# Building a nanobody interface on a DUF4160 domain-containing protein

The target is a DUF4160 domain-containing protein from a bacterium.

Target sequence, possibly one domain of the full protein: MLLLPSIKVGAWRLVVIPGDHEPRHVHARYGSAEANEVVAEIAADGTVKIRRANRALSRAQVRRALELVAEYSAGLMQLWETYC

Starting nanobody, numbered sequentially along the chain: QVQLVESGGGLVQPRGSLRLSCAASGFTSSIVIMSWYRQAPGKEREMVSTIEADDGSTNYSDSVKGRFTISRDNAKNTVYLHMNSLKPEDTAVYYCNAIVPRRSPWGQGTQVTVSS

Structure prediction before any mutation:
């Protein structure tokens, strides 16, 4: 079974969807439910901008997701370049 | 200083076997994913296999499934690629990659050549 390209950190999974369109973005998903996600864009310099967040996530969870995307931005950009 | 050092490449006959090693050193943060990529002359670098640090989950490209196995020795901070049933199309420079916080470093590469 092929998993989507992703980085798992604790309860979070930072997902790159193969073949997705610009601008470069990732899905930070909490737990097992794909809908519990924050979608964030990663700029060329590695800065992170929120695109959207599921309302079920707390403000603290959204902040944590953005911190993780920023922390792993180099690896996520590599996954994007590989699969998108 | 952070280093990934590949070894074990060489010349091998078709249907032969080879084991590549990637030793990681100098990391102050935990490596979350270690991977093997390869690049043949005139082609783009492609993913071969990945292994996740936390649960050992593995993934393989379709071209190597059933023939290659990635494994990891956490005590030595080393990842292996066991290559069996080698074909001429497996000829490439094989690169080790690690994903860590803030960086995704690469090794220098090791040449694998499969010829009769």
């Amino acid at each position: 079974m092929l998993l989507l390209p992703s980085i798992k950190v604790g309860a979070w999974r930072l997902v790159v969807i193969p073949g997705d369109h610009e601008p470069r973005h990732v899905h930070a998903r909490y737990g097992s439910a794909e809908a519990n996600e924050v979608v964030a864009e990663i700029a060329a310099d590695g800065t992170v901008k929120i695109r959207r967040a599921n309302r079920a996530l707390s403000r603290a969870q959204v902040r944590r997701a953005l911190e993780l995307v920023a922390e792993y931005s180099a690896g996520l950009m590599q996954l994007w370049e590989t699969y998108c | 200083q952070v280093q990934l050092v590949e070894s074990g490449g060489g010349l091998v006959q078709p249907r032969g076997s080879l084991r590549l090693s990637c030793a990681a050193s100098g990391f102050t943060s935990s490596i979350v994913i270690m991977s093997w990529y390869r690049q043949a002359p005139g082609k783009e670098r492609e993913m071969v296999s990945t292994i996740e640090a936390d649960d050992g989950s593995t993934n393989y490209s379709d071209s190597v499934k059933g023939r290659f196995t990635i494994s990891r020795d956490n005590a030595k901070n080393t990842v292996y690629l066991h290559m069996n049933s080698l074909k001429p199309e497996d000829t490439a420079v094989y690169y080790c990659n690690a994903i860590v916080p803030r960086r995704s470093p690469w090794g220098q590469g090791t040449q694998v050549t499969v010829s009769s």

Both the structures and the verdicts on binding are computed, the verdicts resting on how well each predicted interface scored; nothing here was measured.

Step 1. The first mutation was phenylalanine in place of Asn97, in the binder's CDR3 loop. Following this mutation, binding to the target was predicted to be greatly enhanced, so Phe97 was carried forward. Asn97 had hydrogen-bonded to the target's Gln78, which lies on a helix; Phe97 instead packed against that same residue. The gain came despite losses elsewhere: the binder's Asp54 gave up a salt bridge with the target's Lys8, and its Ser104 gave up a hydrogen bond to Gln78. Binder Ile99 also picked up a contact with the target's Leu79. A plausible reason is that a large aromatic ring buries more surface here than a small polar side chain.

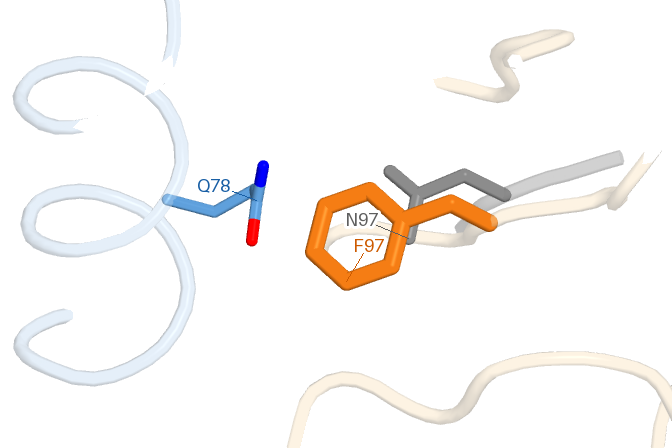
Phenylalanine in place of Asn97 on the binder, with the old side chain in gray, the new one in orange and the target's Gln78 in blue. These views use one predicted model apiece and draw its polar contacts as dashes; the text goes by what most predictions agree on, which may be fewer bonds.

Step 2. Next came tyrosine in place of Ile99, also in CDR3. Per the model, this mutation probably lowered affinity for the target by a wide margin, and Ile99 stayed. In the best design so far, Ile99 packed against the target's Ile7, Gly75 and Leu79, a largely nonpolar patch formed by a strand and a helix. With Tyr99, the model could not place the binder with confidence, so there are no new contacts to compare. The likely problem is that tyrosine is bulkier than isoleucine and carries a polar hydroxyl.

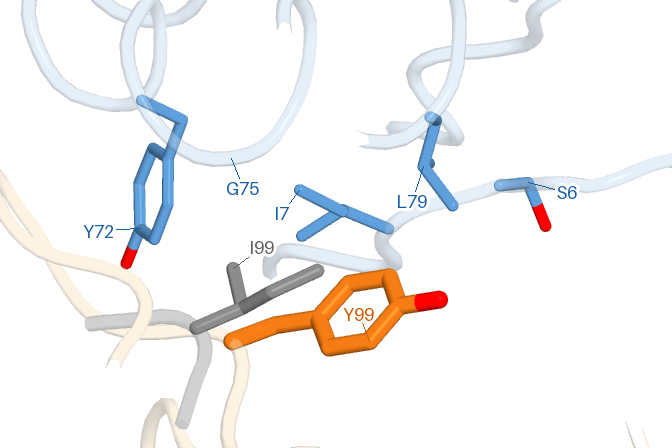
Tyrosine in place of Ile99 on the binder, shown near the target's Ile7, Tyr72, Gly75 and Leu79.

Step 3. The mutation here was methionine in place of Glu52, in CDR2. The Met52 variant's predicted engagement with the target likely faded, and Glu52 was retained. Glu52 had formed a salt bridge with the target's Arg13 in the starting design, but in the best design so far it held no steady contact. Met52 did little more, just grazing Ser6 in a target loop. The contacts alone therefore say little. One possible reason is that methionine removes a negative charge that could favor the nearby positive Arg13.

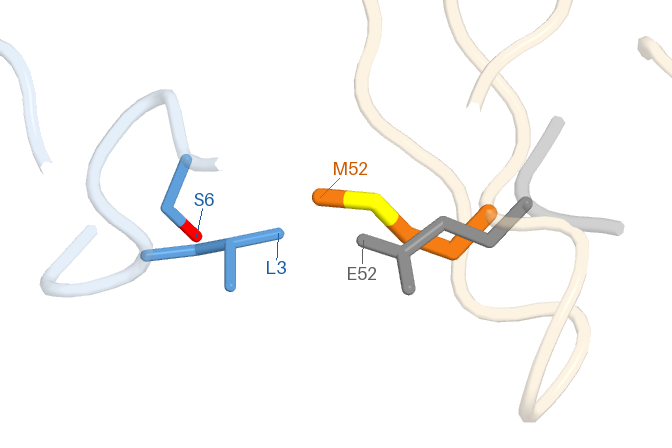
Methionine in place of Glu52 on the binder, shown near the target's Leu3 and Ser6.

Step 4. Leucine was then tried in place of Val100, in CDR3. Following this mutation, the binder was predicted to bind the target about as tightly as the best design so far, which was left unchanged. Val100 made only light contact with the target's Tyr72, and so did Leu100. These are two nonpolar side chains of similar size, which probably explains the small effect. The side chain of Ser104 gained a hydrogen bond to the backbone of the target's Gly75, but this brought no clear predicted benefit.

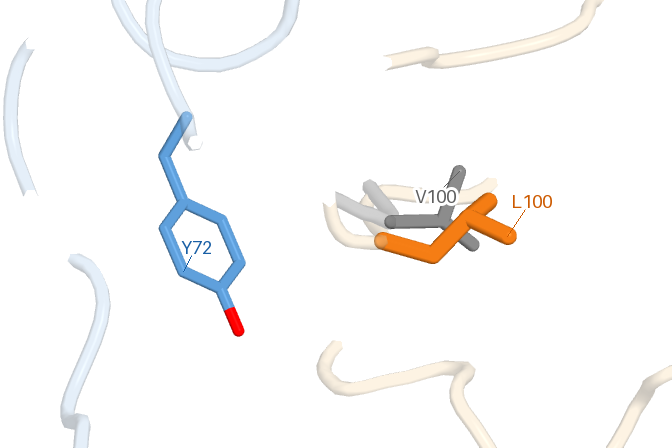
Leucine in place of Val100 on the binder, shown near the target's Tyr72.

Step 5. The next mutation was tryptophan in place of Pro101, again in CDR3. Following it, binding to the target was predicted to be greatly reduced, and Pro101 was kept. Pro101 packed against the target's Glu71 and Tyr72, neighbors on a helix. With Trp101, no reliable arrangement of the two proteins emerged. Tryptophan is far larger than proline, so the likeliest explanation is that the space beside these two residues could not take it.

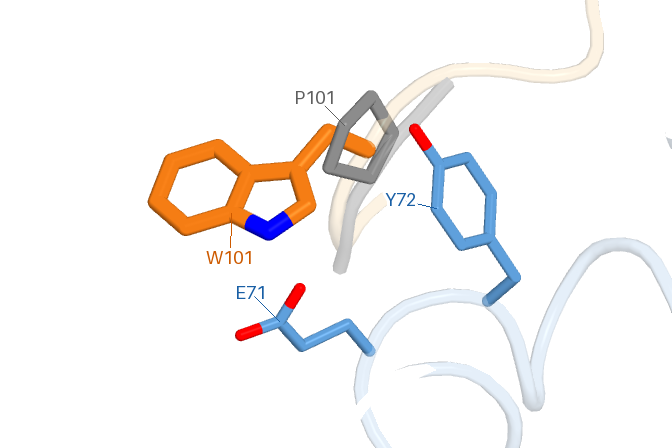
Tryptophan in place of Pro101 on the binder, shown near the target's Glu71 and Tyr72.

Step 6. Glutamine in place of Ser104, near the end of CDR3, was the next mutation. Per the model, it probably lowered affinity for the target substantially, so Ser104 remained. In the best design so far, Ser104 packed against the target's Ala74, and Gln104 did the same. The salt bridge between the binder's Asp54 and the target's Lys8 even returned. These contacts do not explain so large a predicted loss, and they are a reminder that a longer contact list need not mean a better design.

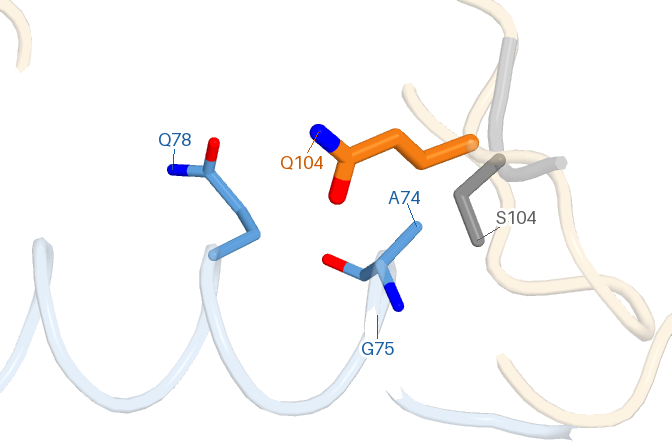
Glutamine in place of Ser104 on the binder, shown near the target's Ala74, Gly75 and Gln78.

Step 7. The same position then received tryptophan in place of Ser104. The Trp104 variant's predicted engagement with the target likely faded sharply, and Ser104 stayed in place. The starting point was again a small side chain resting against the target's Ala74. This time the model gave no trustworthy placement for the variant, so its contacts cannot be read. Size is the probable cause, since tryptophan is the bulkiest of the natural side chains and serine one of the smallest.

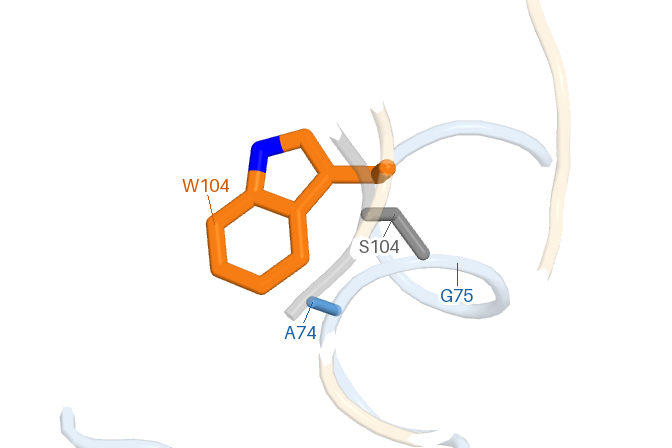
Tryptophan in place of Ser104 on the binder, shown near the target's Ala74 and Gly75.

Step 8. A third mutation at this position put lysine in place of Ser104. Following it, the binder was predicted to bind the target far less tightly, and the best design so far still carried Ser104. The packing against the target's Ala74 could not be traced in the variant, because its predicted position was too uncertain. Lysine is long and positively charged, and the nonpolar methyl group of alanine offers nothing to pair with that charge, which may be why it fared poorly.

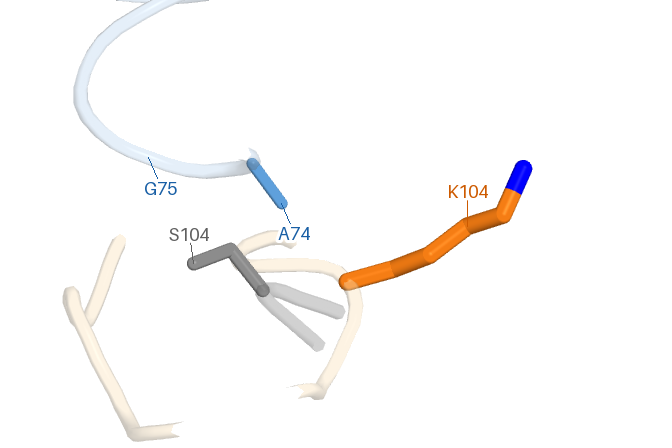
Lysine in place of Ser104 on the binder, shown near the target's Ala74 and Gly75.

Step 9. Attention moved to alanine in place of Arg102, in CDR3. Following this mutation, binding to the target was predicted to be reduced, and Arg102 was retained. In both versions, the backbone of residue 102 hydrogen-bonded to the backbone of the target's Glu71, so that link did not depend on the side chain. What alanine removed was a positive charge close to the negative charge of Glu71, and this is a reasonable explanation for the loss.

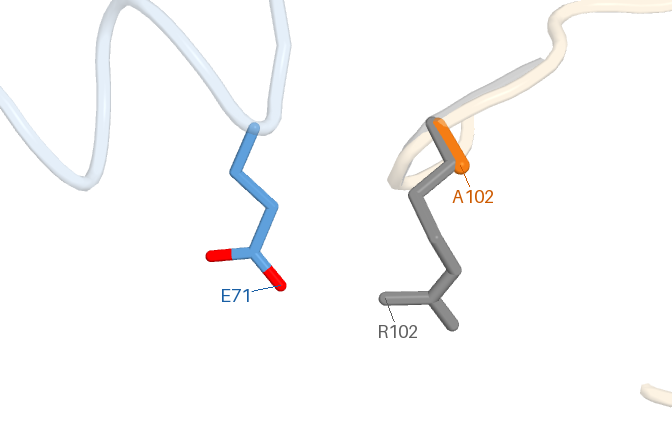
Alanine in place of Arg102 on the binder, shown near the target's Glu71.

Step 10. Two CDR3 mutations were made together: histidine in place of Phe97 and proline in place of Ser104. Per the model, the pair probably boosted affinity for the target, and both were carried forward. His97 packed against the target's Gln78 as Phe97 had, and Pro104 packed against Ala74 as Ser104 had. With the listed contacts unchanged, they do not explain the gain. Nor can it be assigned to either mutation, since neither was tested alone.

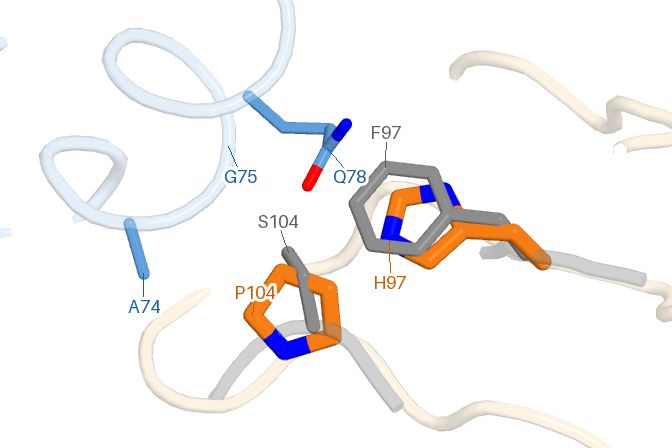
Histidine in place of Phe97 and proline in place of Ser104 on the binder, shown near the target's Ala74, Gly75 and Gln78.

Step 11. In CDR2, glutamate was placed where Asp54 had been. The Glu54 variant's predicted engagement with the target likely remained steady, and Asp54 was kept. Asp54 touched the target's Lys8 only lightly, whereas the longer Glu54 formed a salt bridge with it. Both side chains carry the same negative charge opposite a positive lysine, which may be why the exchange mattered so little.

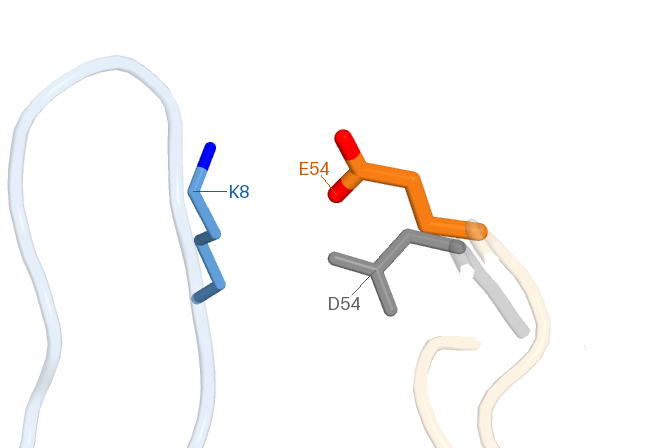
Glutamate in place of Asp54 on the binder, shown near the target's Lys8.

Step 12. Position 102 was revisited with leucine in place of Arg102. Following this mutation, the binder was predicted to bind the target less tightly, so Arg102 stayed. By now Arg102 was making two links to the target's Glu71, a hydrogen bond between backbones and a salt bridge through its side chain. Leu102 kept the first and lost the second. Leucine is much bulkier than alanine but equally uncharged, so the missing charge is the likely reason.

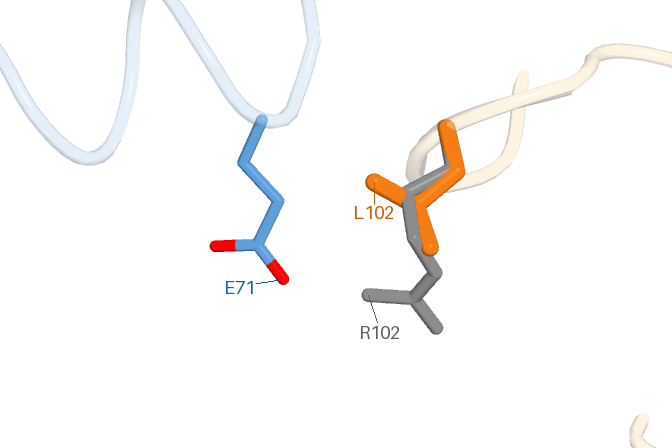
Leucine in place of Arg102 on the binder, shown near the target's Glu71.

Step 13. The mutation here was alanine in place of Val32, in CDR1. Following it, binding to the target was predicted to be reduced, and Val32 was kept. Val32 packed against the target's Ile7 and Tyr72, while Ala32 made only slight contact with Ile7 and none listed with Tyr72. The binder's Glu52 regained its salt bridge with the target's Arg13, but this did not make up the difference. Alanine's smaller side chain probably left too little nonpolar surface in contact.

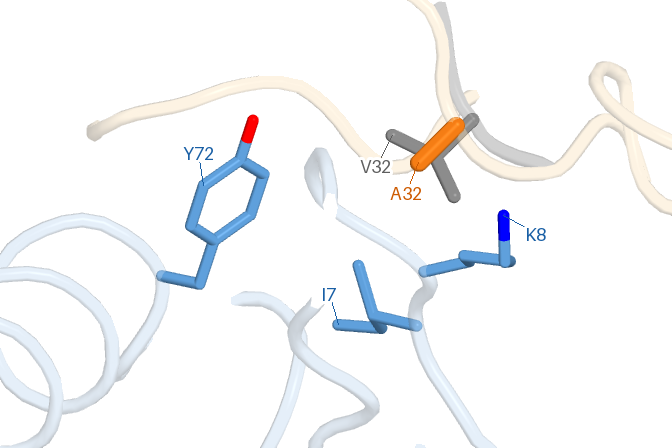
Alanine in place of Val32 on the binder, shown near the target's Ile7, Lys8 and Tyr72.

Step 14. Isoleucine was then introduced in place of Asn59, in CDR2. Per the model, this mutation probably boosted affinity for the target, and Ile59 was carried forward. Asn59 had hydrogen-bonded to the target's Tyr83; Ile59 gave that up and packed against Leu4 and Pro5 in a target loop. Nearby, the binder's Thr50 also came to pack against Pro5, and the side chain of Glu52 hydrogen-bonded to the backbone of Ser6. The likely reason is that a nonpolar side chain suits this nonpolar stretch of loop.

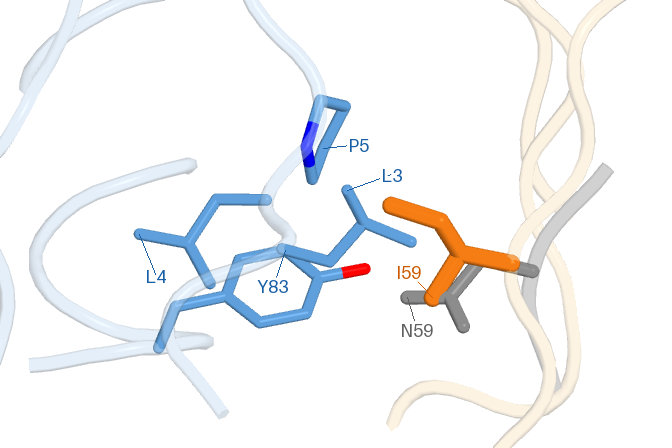
Isoleucine in place of Asn59 on the binder, shown near the target's Leu3, Leu4, Pro5 and Tyr83.

Step 15. Glycine in place of Arg102 was the next mutation. The Gly102 variant's predicted engagement with the target likely faded severely, and Arg102 stayed. The backbone hydrogen bond to the target's Glu71 survived once more, while the salt bridge disappeared. Elsewhere, His97 gained a hydrogen bond to Gln78, but Tyr37 lost its own bond to that residue and Thr50 no longer packed against Pro5. Loss of the positive charge is again the simplest explanation, though it does not show why glycine fared worse than alanine or leucine.

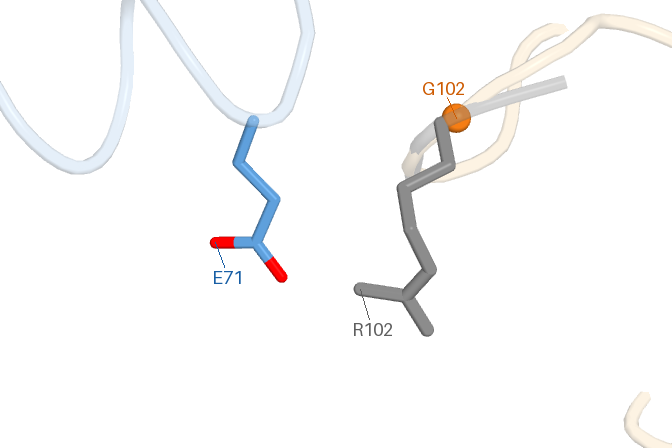
Glycine in place of Arg102 on the binder, shown near the target's Glu71.

Step 16. Arginine was tried in place of Ile99, in CDR3. Following this mutation, the binder was predicted to bind the target far less tightly, and Ile99 was retained. Ile99 was still packed against the target's Ile7, Gly75 and Leu79. The Arg99 variant had no dependable predicted position, so any contacts it might make remain unknown. A charged side chain facing such a nonpolar patch is the probable difficulty.

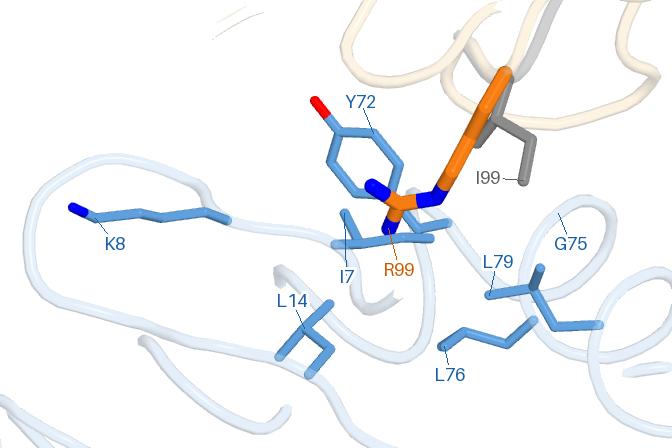
Arginine in place of Ile99 on the binder, laid onto the earlier design's pose near the target's Ile7, Tyr72, Gly75 and Leu79.

The overall best was therefore the design from step 14, which differs from the starting nanobody by isoleucine at 59, histidine at 97 and proline at 104. It was predicted to bind far better than the start, and its modelled interface is confident.

Best design: QVQLVESGGGLVQPRGSLRLSCAASGFTSSIVIMSWYRQAPGKEREMVSTIEADDGSTIYSDSVKGRFTISRDNAKNTVYLHMNSLKPEDTAVYYCHAIVPRRPPWGQGTQVTVSS

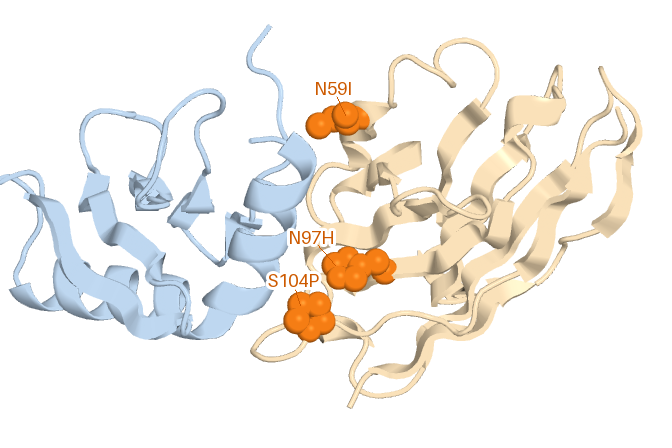
The whole complex, with the target in pale blue, the binder in pale orange and the side chains that differ from the starting design as orange spheres.

What this target wants from a binder, as far as the predictions go, is a nonpolar core edged by well-placed charges. At the center, binder position 99 favors isoleucine against the target's Ile7, Gly75 and Leu79; tyrosine and arginine there are best avoided. Position 32 favors valine over the smaller alanine, to cover Ile7 and Tyr72. Position 101 favors compact proline beside Glu71 and Tyr72, not tryptophan. At position 59, the predictions favor nonpolar isoleucine against Leu4 and Pro5 over an asparagine bonded to Tyr83.

Charge matters most clearly at position 102, where arginine opposite the target's Glu71 outranked alanine, leucine and glycine, even though all three kept the backbone hydrogen bond. Position 52 favors glutamate over methionine, near Arg13 and Ser6. Position 54 accepts either acid opposite Lys8, and position 100 takes valine or leucine equally well.

Two positions call for more caution. At 97, an aromatic side chain over Gln78 is favored above asparagine, but whether histidine improves on phenylalanine is unresolved, because it arrived together with Pro104. At 104, beside Ala74, glutamine, tryptophan and lysine all fared far worse than serine, so large or long side chains look unwise; proline is compatible with the best design, but its own contribution is unknown.